# Substitutions in a nanobody against beta-hydroxyacyl-ACP dehydratase

The target, beta-hydroxyacyl-ACP dehydratase: MASTILFDLSAIDLSQTICDSRCLDEFLPQTGPMRQCDRISWISEDRRNCVGIKVVRPDEFWCEHHIKGRPLFPGVLMIESCAQCASWLFRARFPALGFLGFLRCENASFRGQVVPGDTFVILVNEIEATPRRFISNVQGIVNGKLVFEAKITGMAI

The starting nanobody, numbered sequentially like the target: EVQLVESGGGLVRAGGSLRLSCAASLRTSDIDLISMGWFRQDPGKEREFVAAIPSDDGEASYPDSVKGRFTISKDNARNAVYLQMNNLKPEDTAVYYCAVYALDLSPNRLQSYWGQGTQVTVSS

Every structure and change in binding described here is computed, not measured.

## The CDR1 and CDR2 edges

Round 1 combines L33P, A60T and Q111S, which are predicted to leave binding about unchanged from the starting design. In CDR1, P33 gains a backbone hydrogen bond to target R47, but binder S112 loses its hydrogen bond to target E26, and binder F39 leaves target L97. Gains and losses may cancel. The starting design remains the incumbent, the best design so far and the basis of the next round.

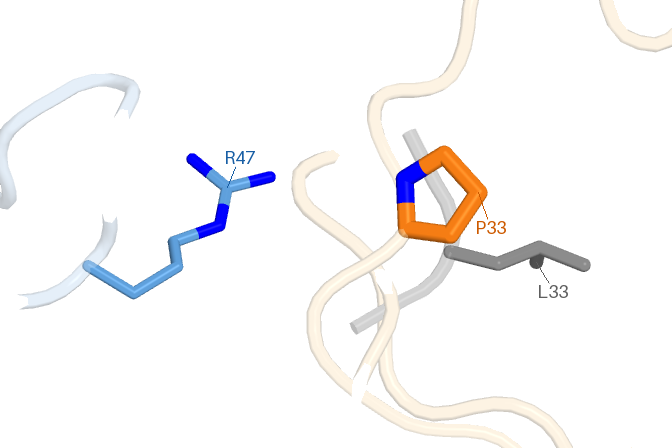
L33P beside target R47, with the old side chain gray, the new one orange and the target blue. The close-ups each come from a single predicted structure, whose polar contacts are dashed; the text goes by what most predictions agree on, which may be fewer bonds.

Round 2 tries A60T alone, and the predicted hold on the target is far looser. In CDR2, A60 only grazes target P131, yet the variant has no reliable placement. The contacts do not explain why threonine is tolerated in round 1 but not here.

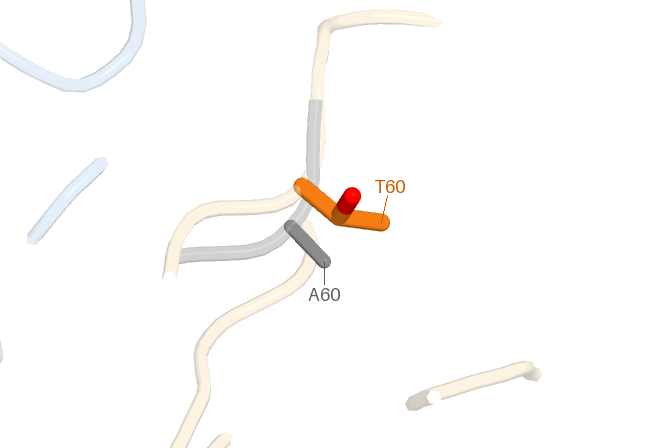
A60T, with no target residue near enough to draw.

## CDR3 and CDR2 around target F27, I18 and R93

Round 3 makes Y101N in CDR3, producing much tighter predicted binding. The tyrosine rests against target F27 and P95. Asparagine keeps the F27 contact and hydrogen-bonds to the backbone of target A92, while binder I34 and S35 settle against target R93. A short amide seems to suit this accessible backbone better than a large ring. The variant becomes the incumbent.

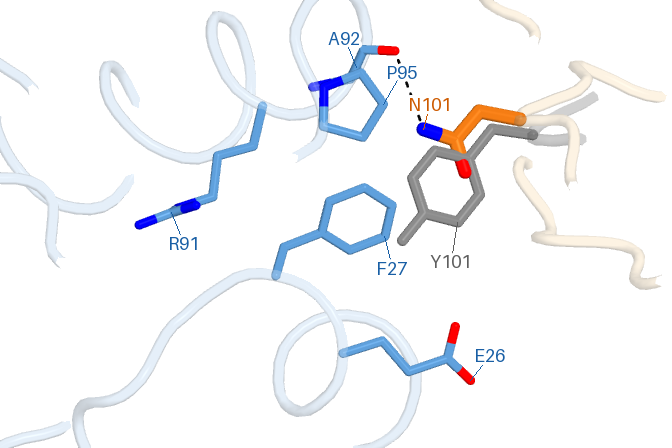
Y101N among target E26, F27, R91, A92 and P95.

In round 4, A60S, L103I and N108M make a far poorer predicted binder than the incumbent. Position 103 shifts from target I43's neighbor in this binding site, I18, to I43 itself, M108 lies against I18, and S60 still only brushes target P131. These contacts do not account for the loss, although round 2 casts suspicion on position 60.

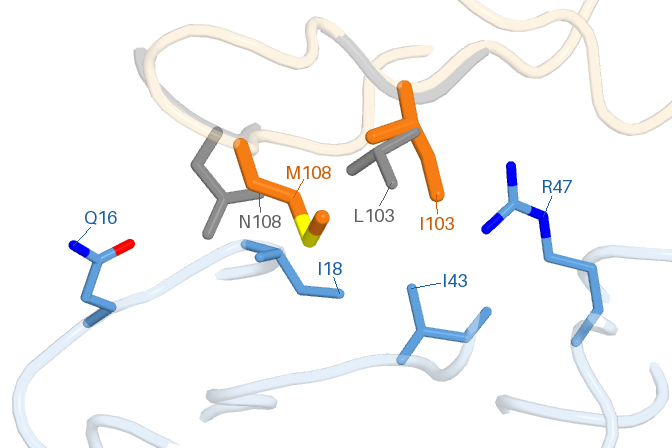
N108M and L103I with target Q16, I18, I43 and R47.

Were the binder to take on round 5's P54Q, the expected result would be a large loss of binding. In CDR2, P54 sits against target R93 and F94, and with glutamine no dependable complex emerges. Proline may supply both a compact nonpolar surface and a restraint on the loop.

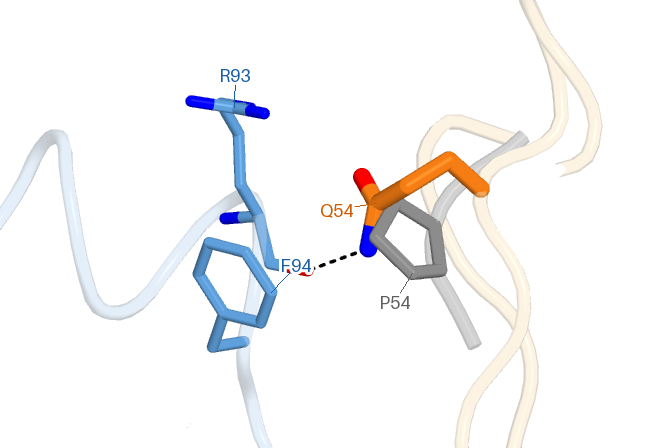
P54Q beside target R93 and F94.

Round 6 brings N108M, L110F and Q111S, predicted to leave the nanobody a better binder. Methionine turns a glancing contact with target I18 into packing. F110 keeps leucine's backbone hydrogen bond to I18 and its contacts with target F27 and W88, and also reaches A92. S111 makes no lasting contact. Fuller coverage of a hydrophobic patch is a plausible cause, and all three substitutions are carried forward.

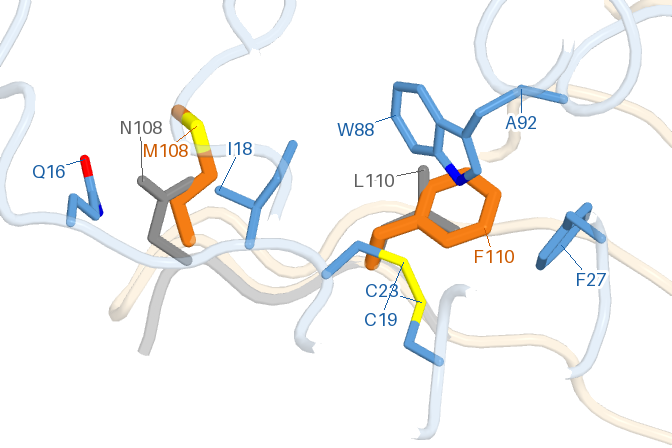
L110F and N108M with target I18, C19, C23, F27, W88 and A92.

## The target surface around A92

Round 7 tests S35L in CDR1, and the modelled hold is far looser than the incumbent's. Leucine touches target R93 and P95 but gives up serine's hydrogen bond to the A92 backbone. Binder I34 also loses target A92, and binder F49 loses target A96, suggesting that the added bulk displaces other contacts.

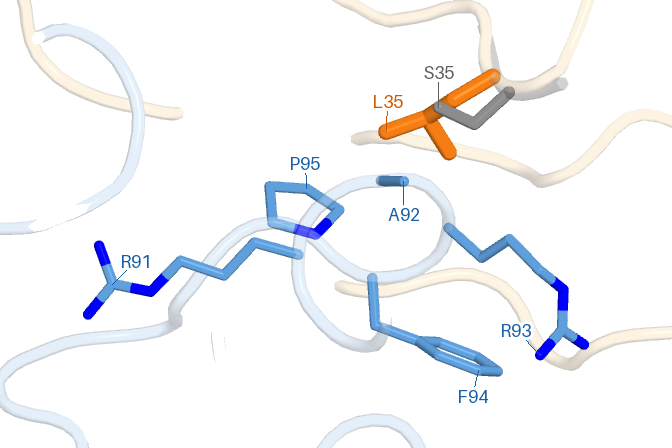
S35L against target R91, A92, R93, F94 and P95.

Round 8 joins L33P, N101R and M108N, producing weaker predicted binding. R101 hydrogen-bonds to the backbone of target R91 instead of A92, N108 only skims target I18, and P33 again bonds to target R47. Either the long arginine or the lost methionine packing could be responsible.

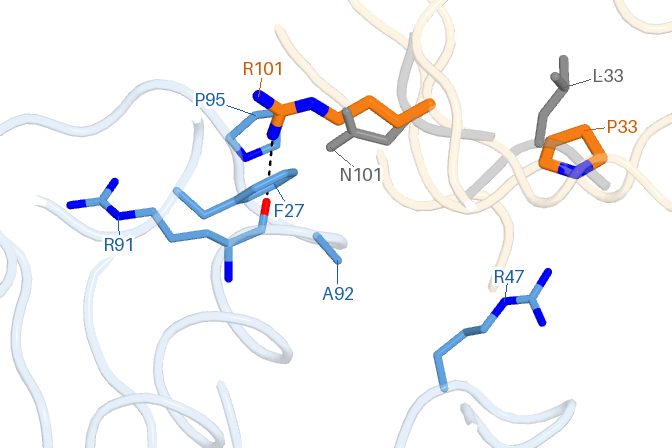
N101R and L33P with target F27, R47, R91, A92 and P95.

In round 9, the reversal N101Y makes a poorer predicted binder. Tyrosine contacts target F27, A92 and P95, but the hydrogen bond to A92 disappears, as does a salt bridge between binder D57 and target R48. As in round 3, a well-placed polar group appears to be worth more here than a broad ring.

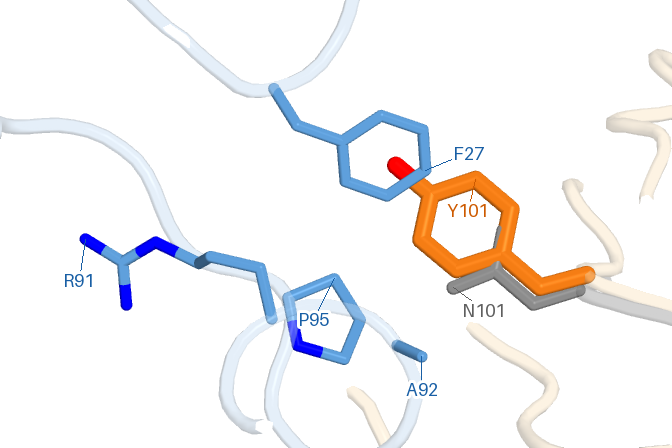
N101Y among target F27, R91, A92 and P95.

Adopting round 10's I34D, S35W and R109V would bring a large predicted loss, with no reliable placement on the target. In the incumbent, I34 lies against target R47, A92 and R93, while S35 and R109 hydrogen-bond to the target backbone at A92 and T17. Crowding by tryptophan would fit round 7, but the three effects cannot be separated.

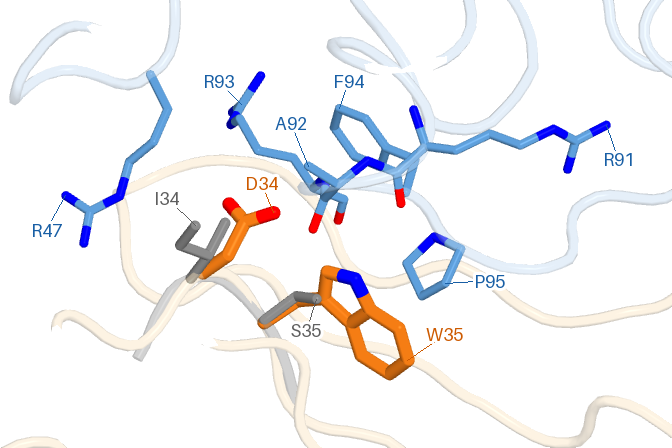
S35W and I34D laid onto the earlier design's pose, with target R47, A92, R93 and P95.

## The hydrophobic patch and the target's arginines

Round 11 makes the reversal F110L, predicted to leave a far poorer binder. Leucine retains the backbone hydrogen bond to target I18 and the contacts with F27 and W88, but no longer reaches A92. This isolates one part of round 6: phenylalanine matters in itself, probably because its ring fills this aromatic patch more completely.

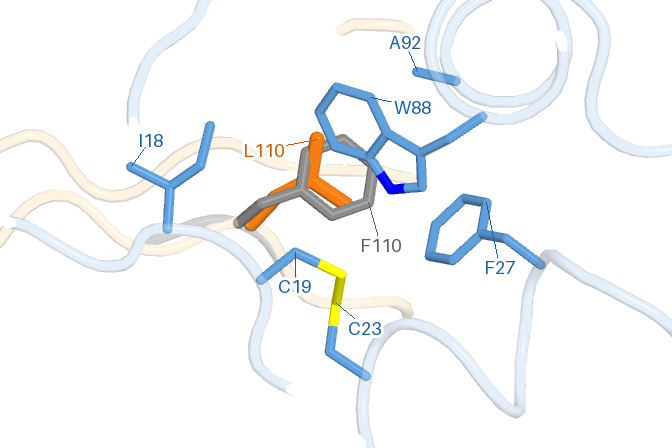
F110L with target I18, C19, C23, F27, W88 and A92.

Round 12 combines P54W, A60P and L103F, and the predicted hold is far looser. Large rings replace P54, which touches target F94, and L103, which touches target I43, while a proline constrains position 60. No trustworthy complex results, so crowding and loop distortion remain guesses.

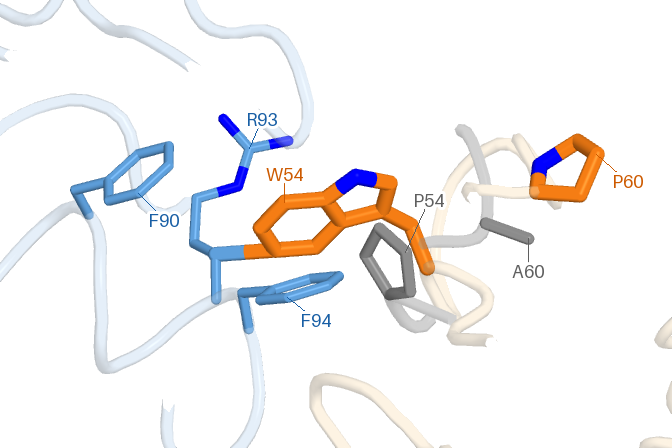
P54W and A60P with target F90, R93 and F94.

Round 13's L33M, L103Y and F110H produce much weaker predicted binding and no settled placement. L33 has no lasting contact to lose, but L103 and F110 both cover nonpolar target surface. The more polar tyrosine and histidine may suit that surface poorly.

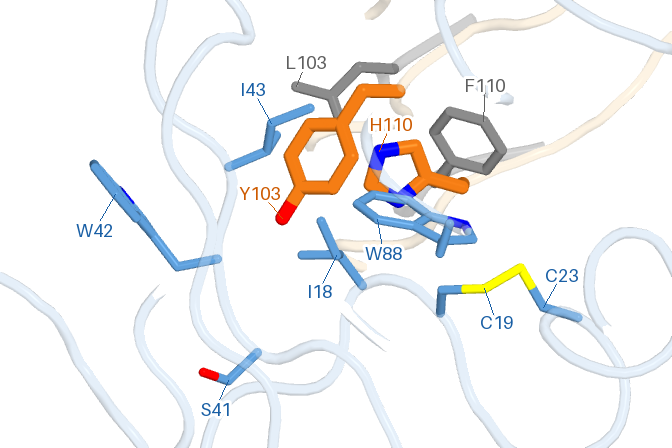
F110H and L103Y laid onto the earlier design's pose, with target I18, C23, I43 and W88.

In round 14, D57L in CDR2 makes a poorer predicted binder. The aspartate forms a salt bridge with target R48, whereas leucine finds no steady partner. With no other contact changing, the lost charge pair is the likely cause.

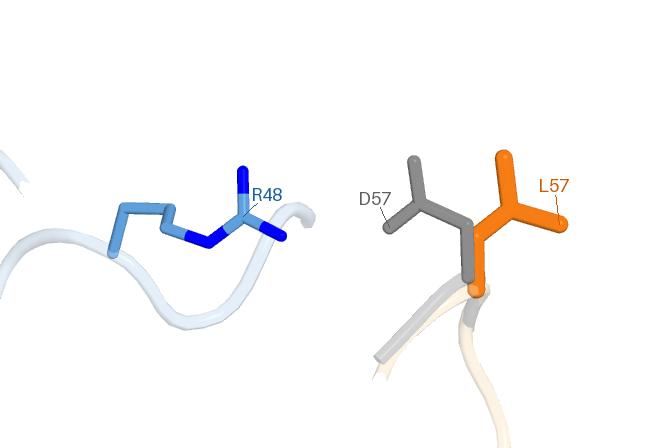
D57L beside target R48.

Were the binder to take on L33W, D56Y and L103W in round 15, the expected result would be a large loss. D56 pairs with two target arginines, R48 and R93, and tyrosine cannot replace its charge. The variant cannot be placed with confidence, and the two bulky tryptophans may also contribute.

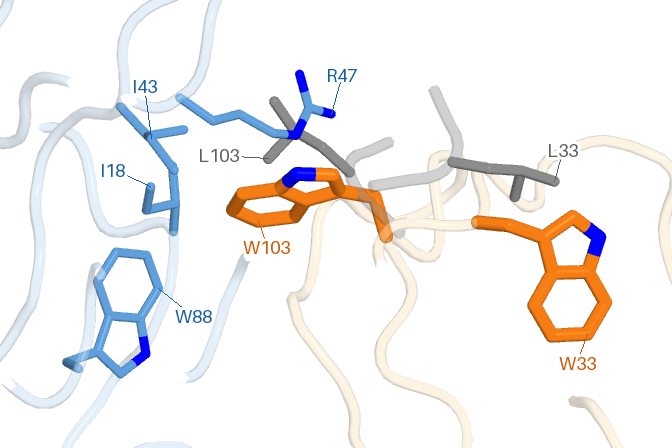
L103W and L33W with target I18, I43, R47 and W88.

Round 16 brings I34T, D56T and A60L, predicted to leave a far poorer binder, again without a dependable complex. The set removes the same charge, shrinks a side chain lying against target R47, A92 and R93, and enlarges position 60. Any of these could matter. The round 6 design remains the incumbent.

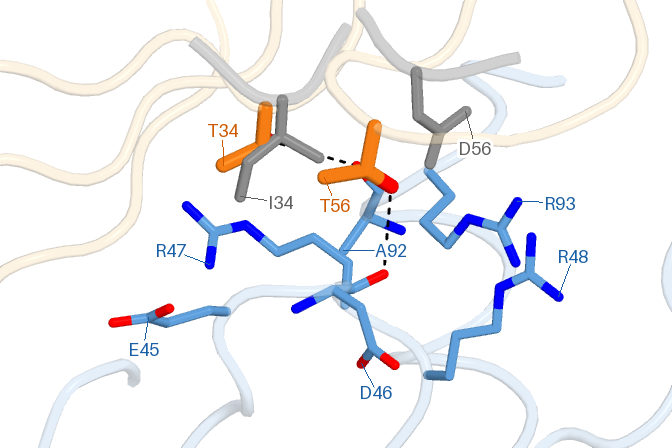
I34T and D56T with target R47, R48, A92 and R93.

## The surroundings of target P95

Round 17 combines S35A, L103I and D104N, and the predicted hold is firmer than the incumbent's. A35 trades the hydrogen bond to target A92 for contact with P95 while staying against R93. I103 moves from target I43 to I18, N104 has no steady contact, and binder P54 gains target R93. All three substitutions are carried forward, though none can be credited alone.

Alanine touches the same target residues as leucine in round 7, but without the losses elsewhere. Small size may therefore matter more at position 35 than the hydrogen bond.

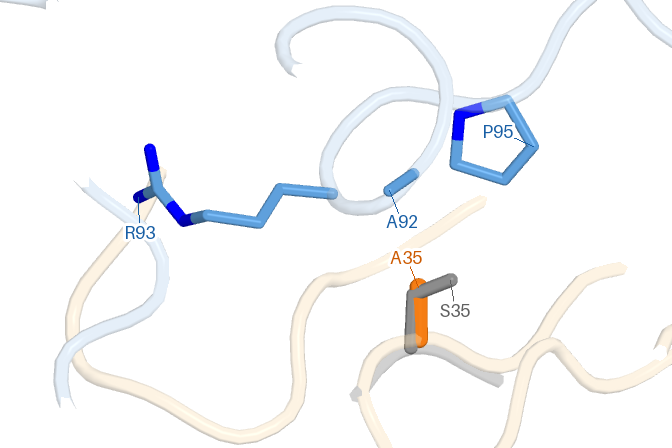
S35A beside target A92, R93 and P95.

Round 18 makes S112R in CDR3, producing weaker predicted binding. Serine only brushes target E26 and F27. Arginine lies against F27 but forms no salt bridge with E26, while binder P54 loses target R93 and binder I103 loses target I18. Accommodating the long side chain may shift the binder off those contacts, and the substitution is dropped.

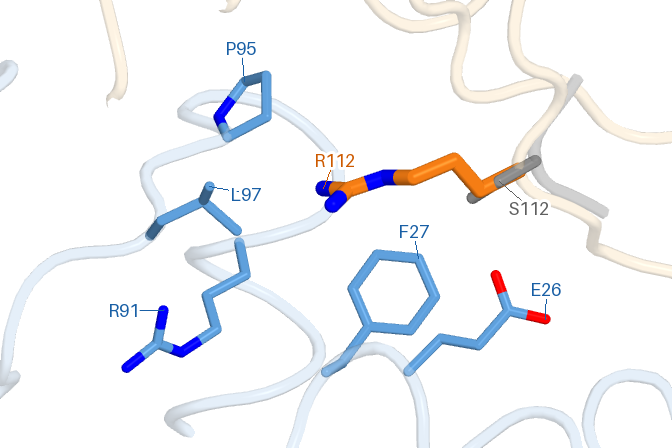
S112R with target E26, F27, R91, P95 and L97.

## The whole interface

The best design is the round 17 incumbent, which carries S35A, Y101N, L103I, D104N, N108M, L110F and Q111S. Its interface is modelled with confidence, and it is predicted to bind far better than the starting nanobody.

Its sequence: EVQLVESGGGLVRAGGSLRLSCAASLRTSDIDLIAMGWFRQDPGKEREFVAAIPSDDGEASYPDSVKGRFTISKDNARNAVYLQMNNLKPEDTAVYYCAVNAINLSPMRFSSYWGQGTQVTVSS

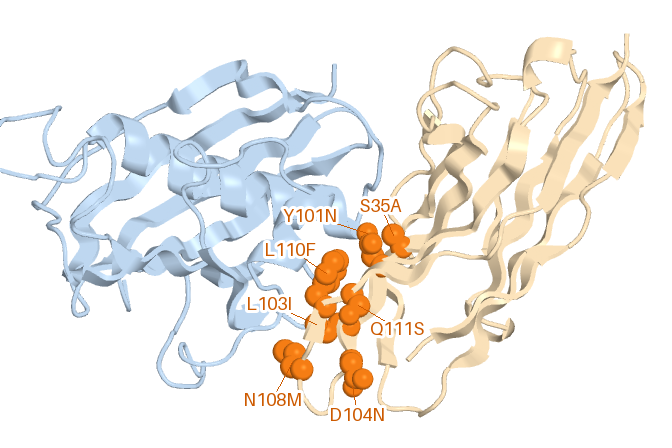
The final complex, with the target pale blue, the binder pale orange and the side chains that differ from the start as orange spheres.

The predictions most clearly favor two CDR3 residues, each tested alone: phenylalanine at 110, against target C19, F27, W88 and A92, and asparagine at 101, hydrogen-bonded to the target backbone at R91 and A92. Nonpolar I103 and M108 cover target I18, although their support comes only from combined substitutions.

Around the target's arginines, the predictions favor keeping acidic side chains. Binder D32 pairs with target R47, and binder D56 with target R48 and R93. Binder D57 is preferred to leucine, although its salt bridge does not appear in every model. Beside these, the favored design has compact packing from I34, a small residue at 35 and P54, while framework F39, F49 and A52 cover target P95 to L97.

The predictions disfavor bulk at binder position 35, tyrosine at 101, leucine at 110, glutamine at 54 and arginine at 112. Replacing A60 or putting a ring at 103 also looks risky, though that evidence comes mostly from mixed rounds. Overall, they favor a large ring at the target's aromatic patch, short side chains along its accessible backbone and negative charges facing its arginines.